# Designing a minibinder against an ImmA/IrrE family metallo-endopeptidase

The target is an ImmA/IrrE family metallo-endopeptidase from Streptococcus hyointestinalis.

Target sequence: MRKLKELSEEIKKLGITILYTDLPKSKGRHLDEDNLKVIFLDKSMDELTTINVLLHEFEHFKKEHRFNALASANYYYKLEAEAEKGRISYDIKHYTSSTPKEYWNTHQFLKHFNIDSRFEGYVDEEFKKLK

Starting binder: MSYEELIREFKETINEAGRVKKELKREERKVRKSRTKRTVRRYKKVRRKMRRLLEKGILLFMIIQAGTSDPKRLKELSEWMFRKIGIAES

The two are predicted to dock like this:
């Protein structure tokens, strides 16, 4: 799909390096140290998964998330939820622009984009805003 | 540079980055407690050192990856690097 290439080029224009490698136990990671910005992606993922992981990691840069001193587990989980919502918002924009309103379906959306059910309420509210 | 020398240089670079990261955290706290020209200058000096070590480590890792065909070895090296420099799982 052209969208991964286009997304990757947009991110690279911002000075962020995208590095594909073999990652243990995770699909993506990010490094943000002053003038050094890197997104690590697991190279064994399919294209849709790669797009969603890349969007998630990119959200950490957009929101300037800092993990240098993990103050608490709650803070870490808050930042991860913020990044995931940002990725979900991107997917919502794509889905709603290509799907007629009468066919919008939250549960089908969550399943298609591999989104945890804890975000069901967030997706419902976003669909309502767009109607 | 031989593969063994490349691995050794990579590990030395990442180990030093880990030590400098601890120093950077200390200097960051000093700036938060007292933002002066002196504390900011010291913080920036350590931050530049950290950035240079990370740049070198990332470059070396990319070269190692190009010369390594074993995915298990690459996973071990990347996990080790991420733990040393404190890159959290996302």
């Amino acid at each position: 799909m052209r969208k991964l290439k286009e997304l990757s080029e947009e991110i690279k224009k911002l000075g962020i390096t995208i590095l594909y490698t073999d990652l243990p136990k995770s699909k993506g990671r990010h490094l943000d140290e002053d003038n050094l910005k890197v997104i690590f992606l697991d190279k064994s993922m399919d294209e849709l998964t790669t797009i969603n992981v890349l969007l998630h990691e990119f959200e950490h840069f957009k929101k300037e998330h800092r993990f240098n001193a993990l103050a608490s587990a709650n803070y870490y989980y808050k930042l991860e939820a913020e990044a995931e919502k940002g990725r979900i918002s991107y997917d919502i924009k794509h889905y709603t622009s290509s799907t007629p309103k009468e066919y919008w379906n939250t549960h089908q959306f969550l399943k298609h984009f591999n989104i945890d059910s804890r975000f069901e309420g967030y997706v419902d509210e976003e669909f309502k805003k767009l109607k | 540079m031989s593969y063994e020398e490349l691995i050794r240089e990579f590990k030395e670079t990442i180990n030093e980055a880990g030590r400098v990261k601890k120093e950077l955290k200390r200097e960051e706290r000093k700036v938060r407690k007292s933002r002066t020209k002196r504390t900011v200058r010291r913080y920036k000096k350590v931050r530049r050192k950290m950035r240079r070590l990370l740049e070198k480590g990332i470059l070396l890792f990319m070269i190692i990856q190009a010369g390594t065909s074993d995915p298990k070895r690459l996973k071990e090296l990347s996990e080790w690097m991420f733990r040393k420099i404190g890159i959290a799982e996302s």

Every structure and outcome here is a computed prediction, not a laboratory measurement.

## Helix 2 and the C-terminal tail

What happens if the binder changes from E to N at position 55, in helix 2?

Result: Predicted affinity falls. E55 rests against the target's L36, and with asparagine the model cannot place the binder reliably. Shorter reach may contribute, though this contact alone cannot establish the cause.

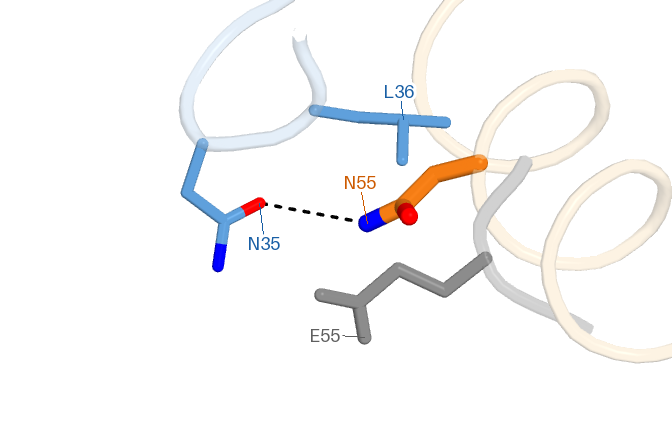
E to N at position 55 near target N35 and L36, with the old side chain gray, the new one orange and target residues blue. Dashes in these pictures mark polar contacts in a single prediction; a bond that most other predictions lack is treated as absent in the text.

What about R to E at position 47, earlier in that helix?

Result: The predicted effect is negative. R47 lies against the target's D34 and forms a salt bridge with it, whereas the variant has no dependable pose. Glutamate puts a negative charge opposite another, so repulsion plausibly replaces attraction.

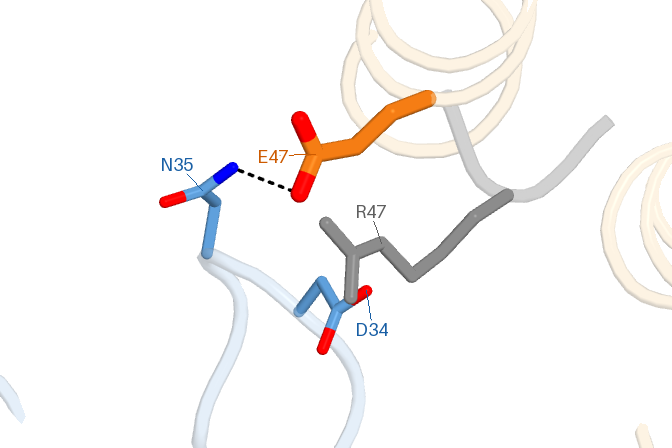
R to E at position 47, beside target D34 and N35.

How does M to H at position 62, also in helix 2, fare?

Result: It underperforms in silico. M62 packs against L19 on a target strand, and with histidine the binding arrangement becomes uncertain. A flexible, nonpolar chain probably fits this leucine better than a polar ring does.

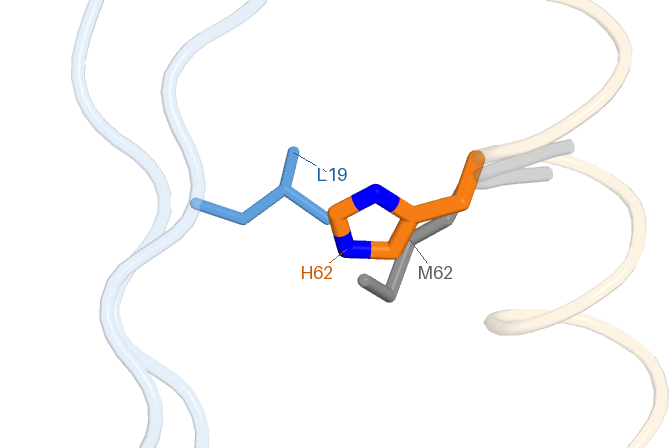
M to H at position 62, beside target L19.

Suppose we combine M to K at position 62, L to G at position 74 in helix 3, and E to L at position 89 in the tail?

Result: The combination is predicted to be harmful, and no clear pose emerges. Lysine brings charge to the site facing target L19. Glycine may loosen helix 3, where L74 only grazes target D22 and K43. Leucine cannot reproduce E89's salt bridge to target R29. Any of these could matter.

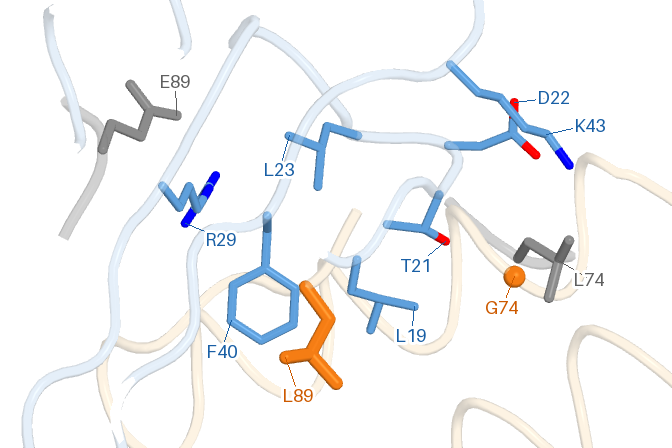
E to L at position 89 and L to G at position 74, overlaid on the earlier pose near target D22, R29 and K43.

What follows from E to T at position 55, I to V at position 87 and A to G at position 88?

Result: Predicted affinity drops, and the binder's placement is unresolved. The tail's I87 nestles against target R29, L31 and F40, and valine offers less surface to them. A88 only brushes R29, but glycine could make the tail floppier. With position 55 changing too, the cause cannot be isolated.

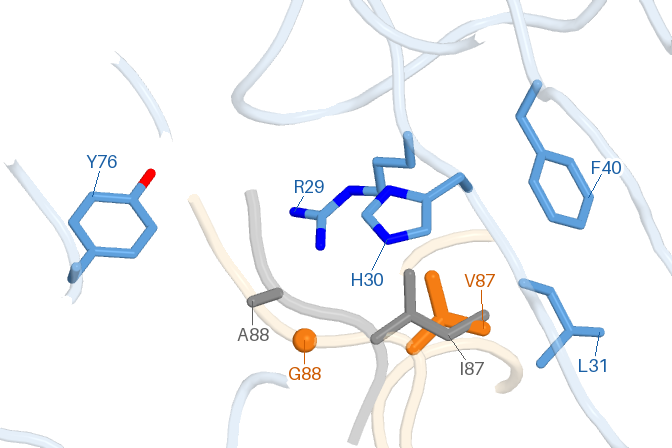
I to V at position 87 and A to G at position 88, near target R29, L31 and F40.

And E to R at position 55, on its own?

Result: This substitution is predicted to be harmful, with no trustworthy pose. Arginine is long enough that reach alone cannot account for the preference for glutamate beside target L36. Charge may matter, but the contacts do not show why.

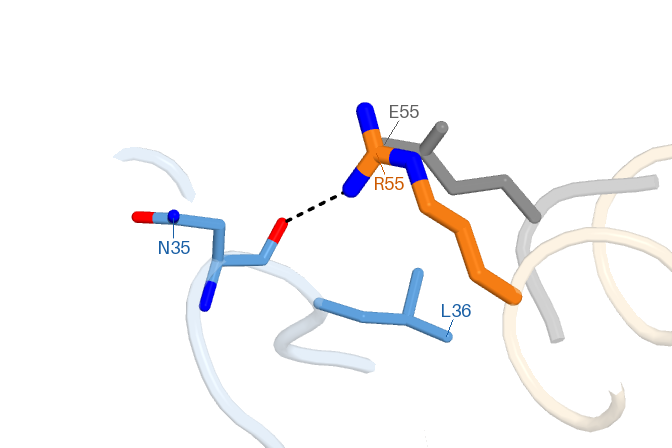
E to R at position 55, near target N35 and L36.

What if E to A at position 55 comes with I to N at position 87 and E to R at position 89?

Result: The variant underperforms in silico, and the model settles on no convincing complex. Alanine shortens the side chain facing target L36, asparagine makes a hydrophobic contact site polar, and arginine sets a positive charge near target R29. Each is a possible cause. The starting design remains the running best.

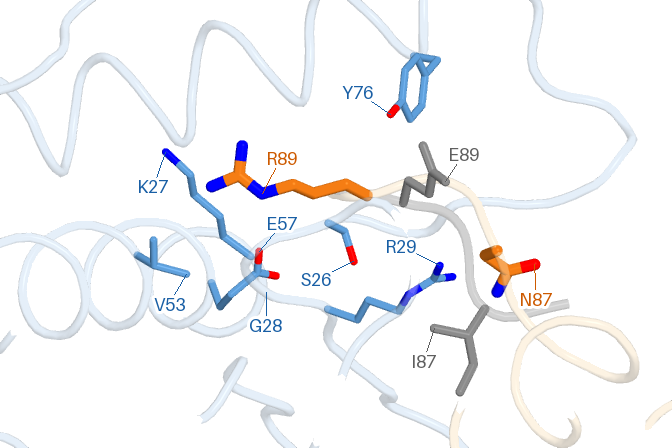
E to R at position 89 and I to N at position 87, near target G28, R29 and Y76.

## Helix 1, helix 3 and the tail

What does K to F at position 25, in the binder's helix 1, do?

Result: Predicted affinity rises. The lysine only skims target N68 and A69, whereas phenylalanine packs against target L70. Covering that leucine with a nonpolar ring plausibly explains the gain. This variant becomes the running best.

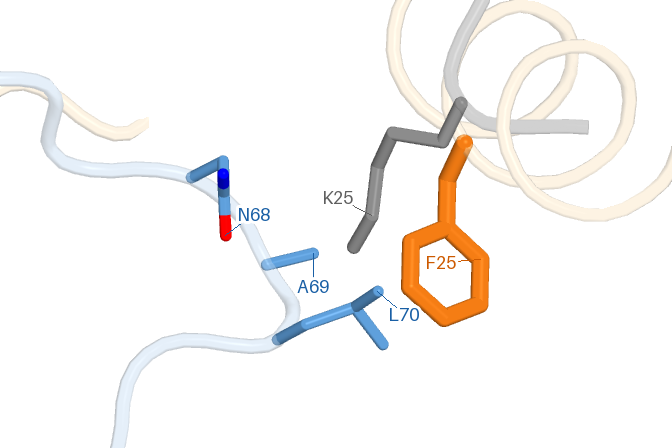
K to F at position 25, near target N68, A69 and L70.

How about S to G at position 90, the binder's last residue?

Result: The predicted effect is negative. Serine hydrogen-bonds to target E57, while glycine bonds through its backbone to target H56 instead. The binder's I87 also gains contact with target F40, but these additions apparently do not make up for the lost hydroxyl or a looser chain end. S90 stays.

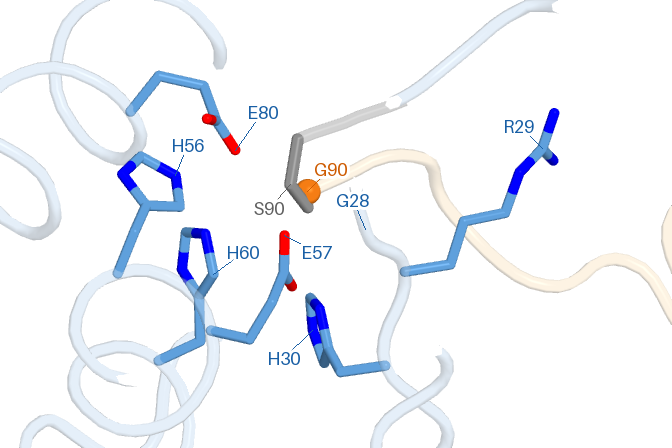
S to G at position 90, near target H30, H56 and E57.

What comes of L to H at position 74, in helix 3?

Result: The substitution is predicted to be helpful. In the running best, leucine leans on D22 in a target loop. Histidine keeps that contact and adds a hydrogen bond, probably making it a better partner for an acidic residue. The binder's R51 loses its hydrogen bond to the backbone of target D34, yet the variant comes out ahead and H74 is carried forward.

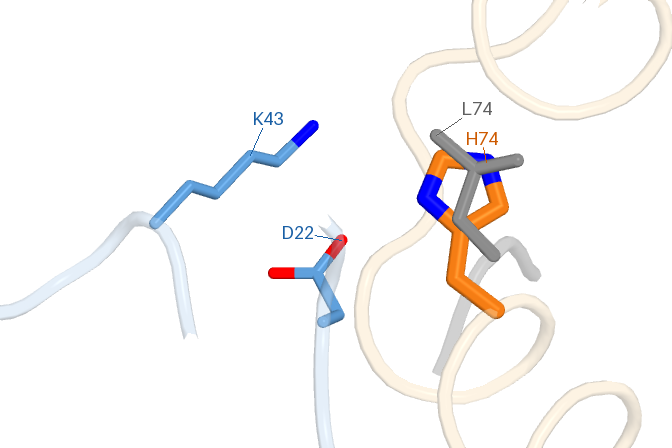
L to H at position 74, beside target D22 and K43.

And K to M at position 21, in helix 1?

Result: Predicted affinity falls. The lysine has no consistent partner, and methionine reaches target F67. However, the binder's A88 loses its own contact with F67, so the new packing may simply displace the old. The substitution is dropped.

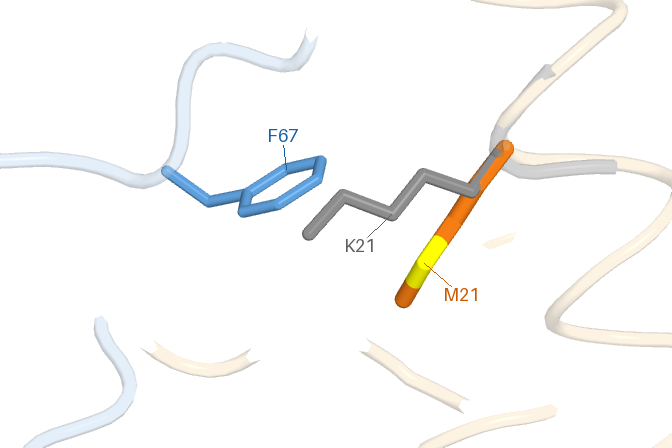
K to M at position 21 near target F67, with the old binder overlaid on the new pose.

What happens with M to L at position 50 in helix 2, A to P at position 88 and E to P at position 89?

Result: This variant outperforms the running best in silico and takes its place. L50 packs against target E33, where methionine had no lasting contact. P88 keeps alanine's contact with target F67 and adds Y76. P89 gives up the salt bridge to target R29 but still rests against it, and its backbone hydrogen-bonds to Y76.

Elsewhere, the binder's F25 meets target N68, its R51 regains the bond to D34's backbone, and its S90 bonds to G28's backbone. The prolines may stiffen the tail in a useful shape, though no single substitution can take the credit.

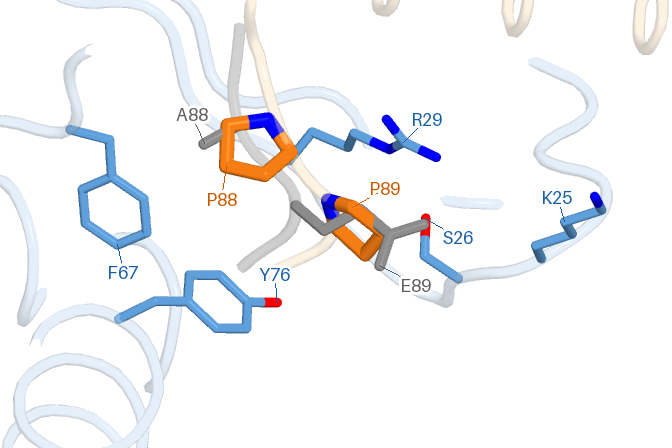
E to P at position 89 and A to P at position 88, near target R29, F67 and Y76.

## Contacts along the target's strands and loops

How does I to E at position 58, in helix 2, compare?

Result: Predicted affinity falls sharply. I58 packs against F40 on a target strand. Glutamate holds no steady contact, and the binder adopts a different pose. The likely reason is the cost of burying a charge against an aromatic ring.

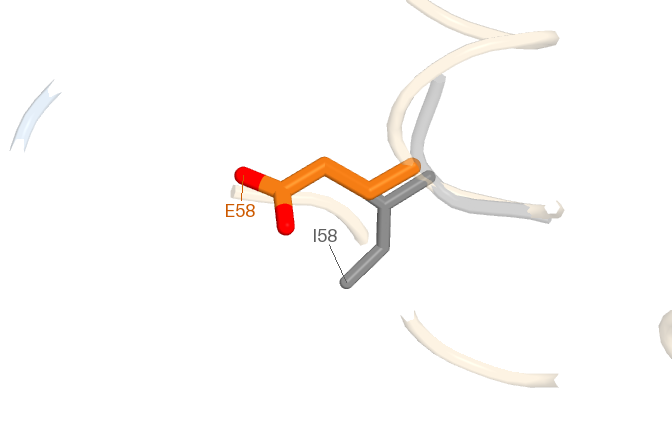
I to E at position 58, with the old binder overlaid on the new pose.

What about L to Q at position 54, M to Y at position 62 and F to Y at position 82, in helices 2 and 3?

Result: The predicted effect is strongly negative, and the binder has no well-defined placement. In the running best, L54 contacts target L31, E33 and L36, M62 covers L19, and F82 fits against L23, R29 and F40. Each substitution adds a polar group to a largely nonpolar contact, which may disrupt packing, but their shares of the loss are unknown.

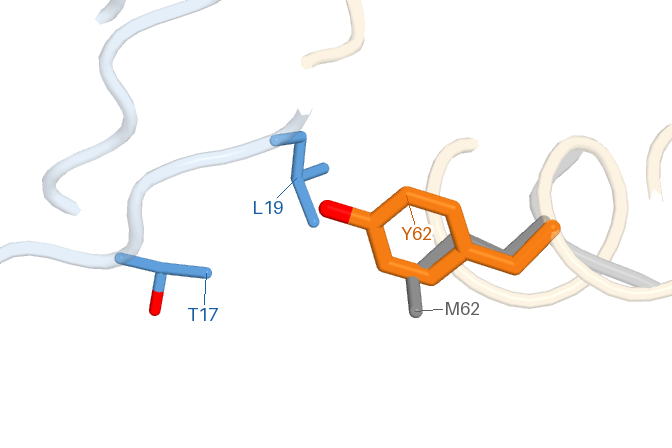
M to Y at position 62, overlaid on the earlier pose near target T17 and L19.

Suppose we make R to Y at position 47, I to F at position 87 and S to D at position 90?

Result: The variant underperforms badly in silico, with no reliable pose. Tyrosine forfeits the salt bridge to target D34. Phenylalanine may crowd the space by target R29 and L31, and aspartate brings negative charge to where serine bonds with target E57. These possibilities cannot be separated, and the running best stands.

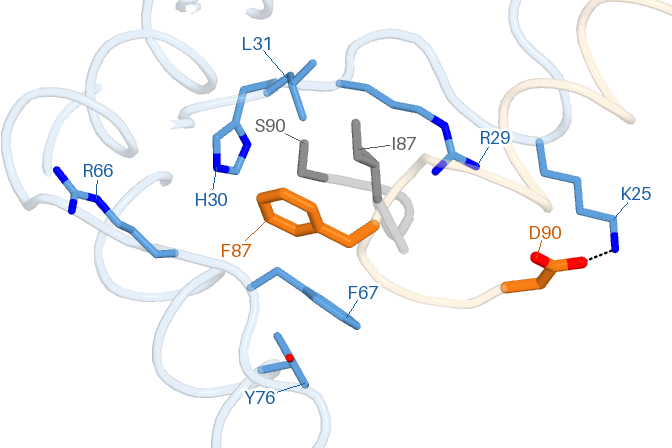
I to F at position 87 and S to D at position 90, near target R29, H30 and L31.

What does P to S at position 71, in helix 3, bring?

Result: The predicted effect is positive. Proline hardly reaches target D22, while serine hydrogen-bonds to it, which plausibly drives the gain. The binder's Q65 also picks up a bond to the backbone of target Y20, although its S90 loses one to the backbone of G28. This becomes the running best.

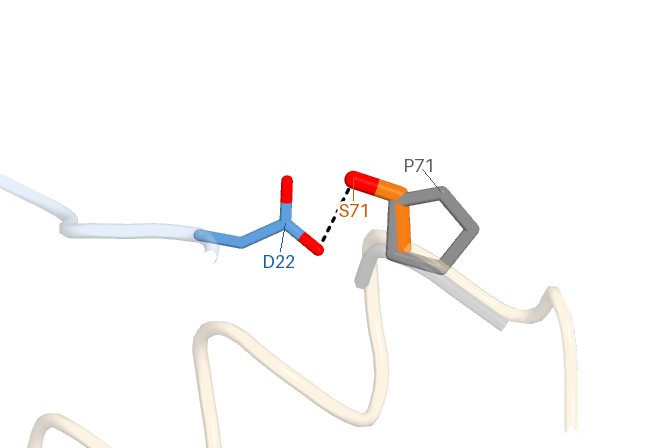
P to S at position 71, beside target D22.

And P to E at position 88, in the tail?

Result: This is predicted to be harmful. Proline packs against both F67 and Y76 of the target, while glutamate retains only Y76. A compact, rigid, nonpolar residue seems better suited to these aromatic rings, so P88 stays.

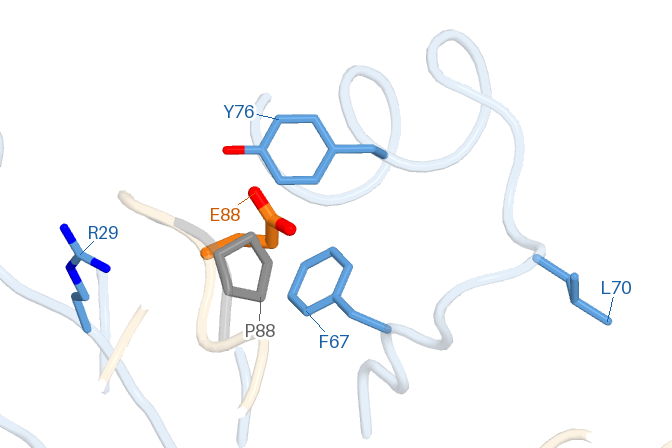
P to E at position 88, near target F67 and Y76.

## What this target wants from a binder

The best design overall carries F25, L50, S71, H74, P88 and P89, and its predicted affinity is far above that of the start.

Final binder: MSYEELIREFKETINEAGRVKKELFREERKVRKSRTKRTVRRYKKVRRKLRRLLEKGILLFMIIQAGTSDSKRHKELSEWMFRKIGIPPS

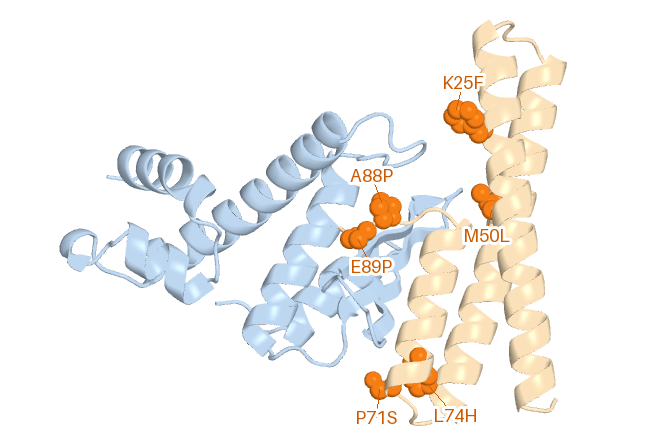
The final complex, with the target pale blue, the binder pale orange and side chains that differ from the start as orange spheres.

The predictions favor a nonpolar core against the target's strands. The binder's L54 and I87 cover target L31, its I58 and F82 meet F40, and its F61 and M62 lie on T21 and L19. The clearest individual evidence is at positions 58 and 62.

Around that core, they favor matched polar partners: positively charged R47 opposite target D34, hydrogen-bond donors S71 and H74 at target D22, and the hydroxyl of S90 at target E57. The binder's Q65 and S78 add bonds to the target's backbone.

In the tail, the predictions favor proline at position 88, against target F67 and Y76. P89 and L50 are supported only as part of a combination. Phenylalanine at position 25 helps when introduced, although it shows no steady contact in the final model. Glutamate remains preferred at position 55, for reasons the contacts leave open.

The predictions argue against charged or polar residues in the core, an acid facing target D34, and glycine at the chain end. They also disfavor methionine at position 21, whose new contact comes with the loss of an existing one.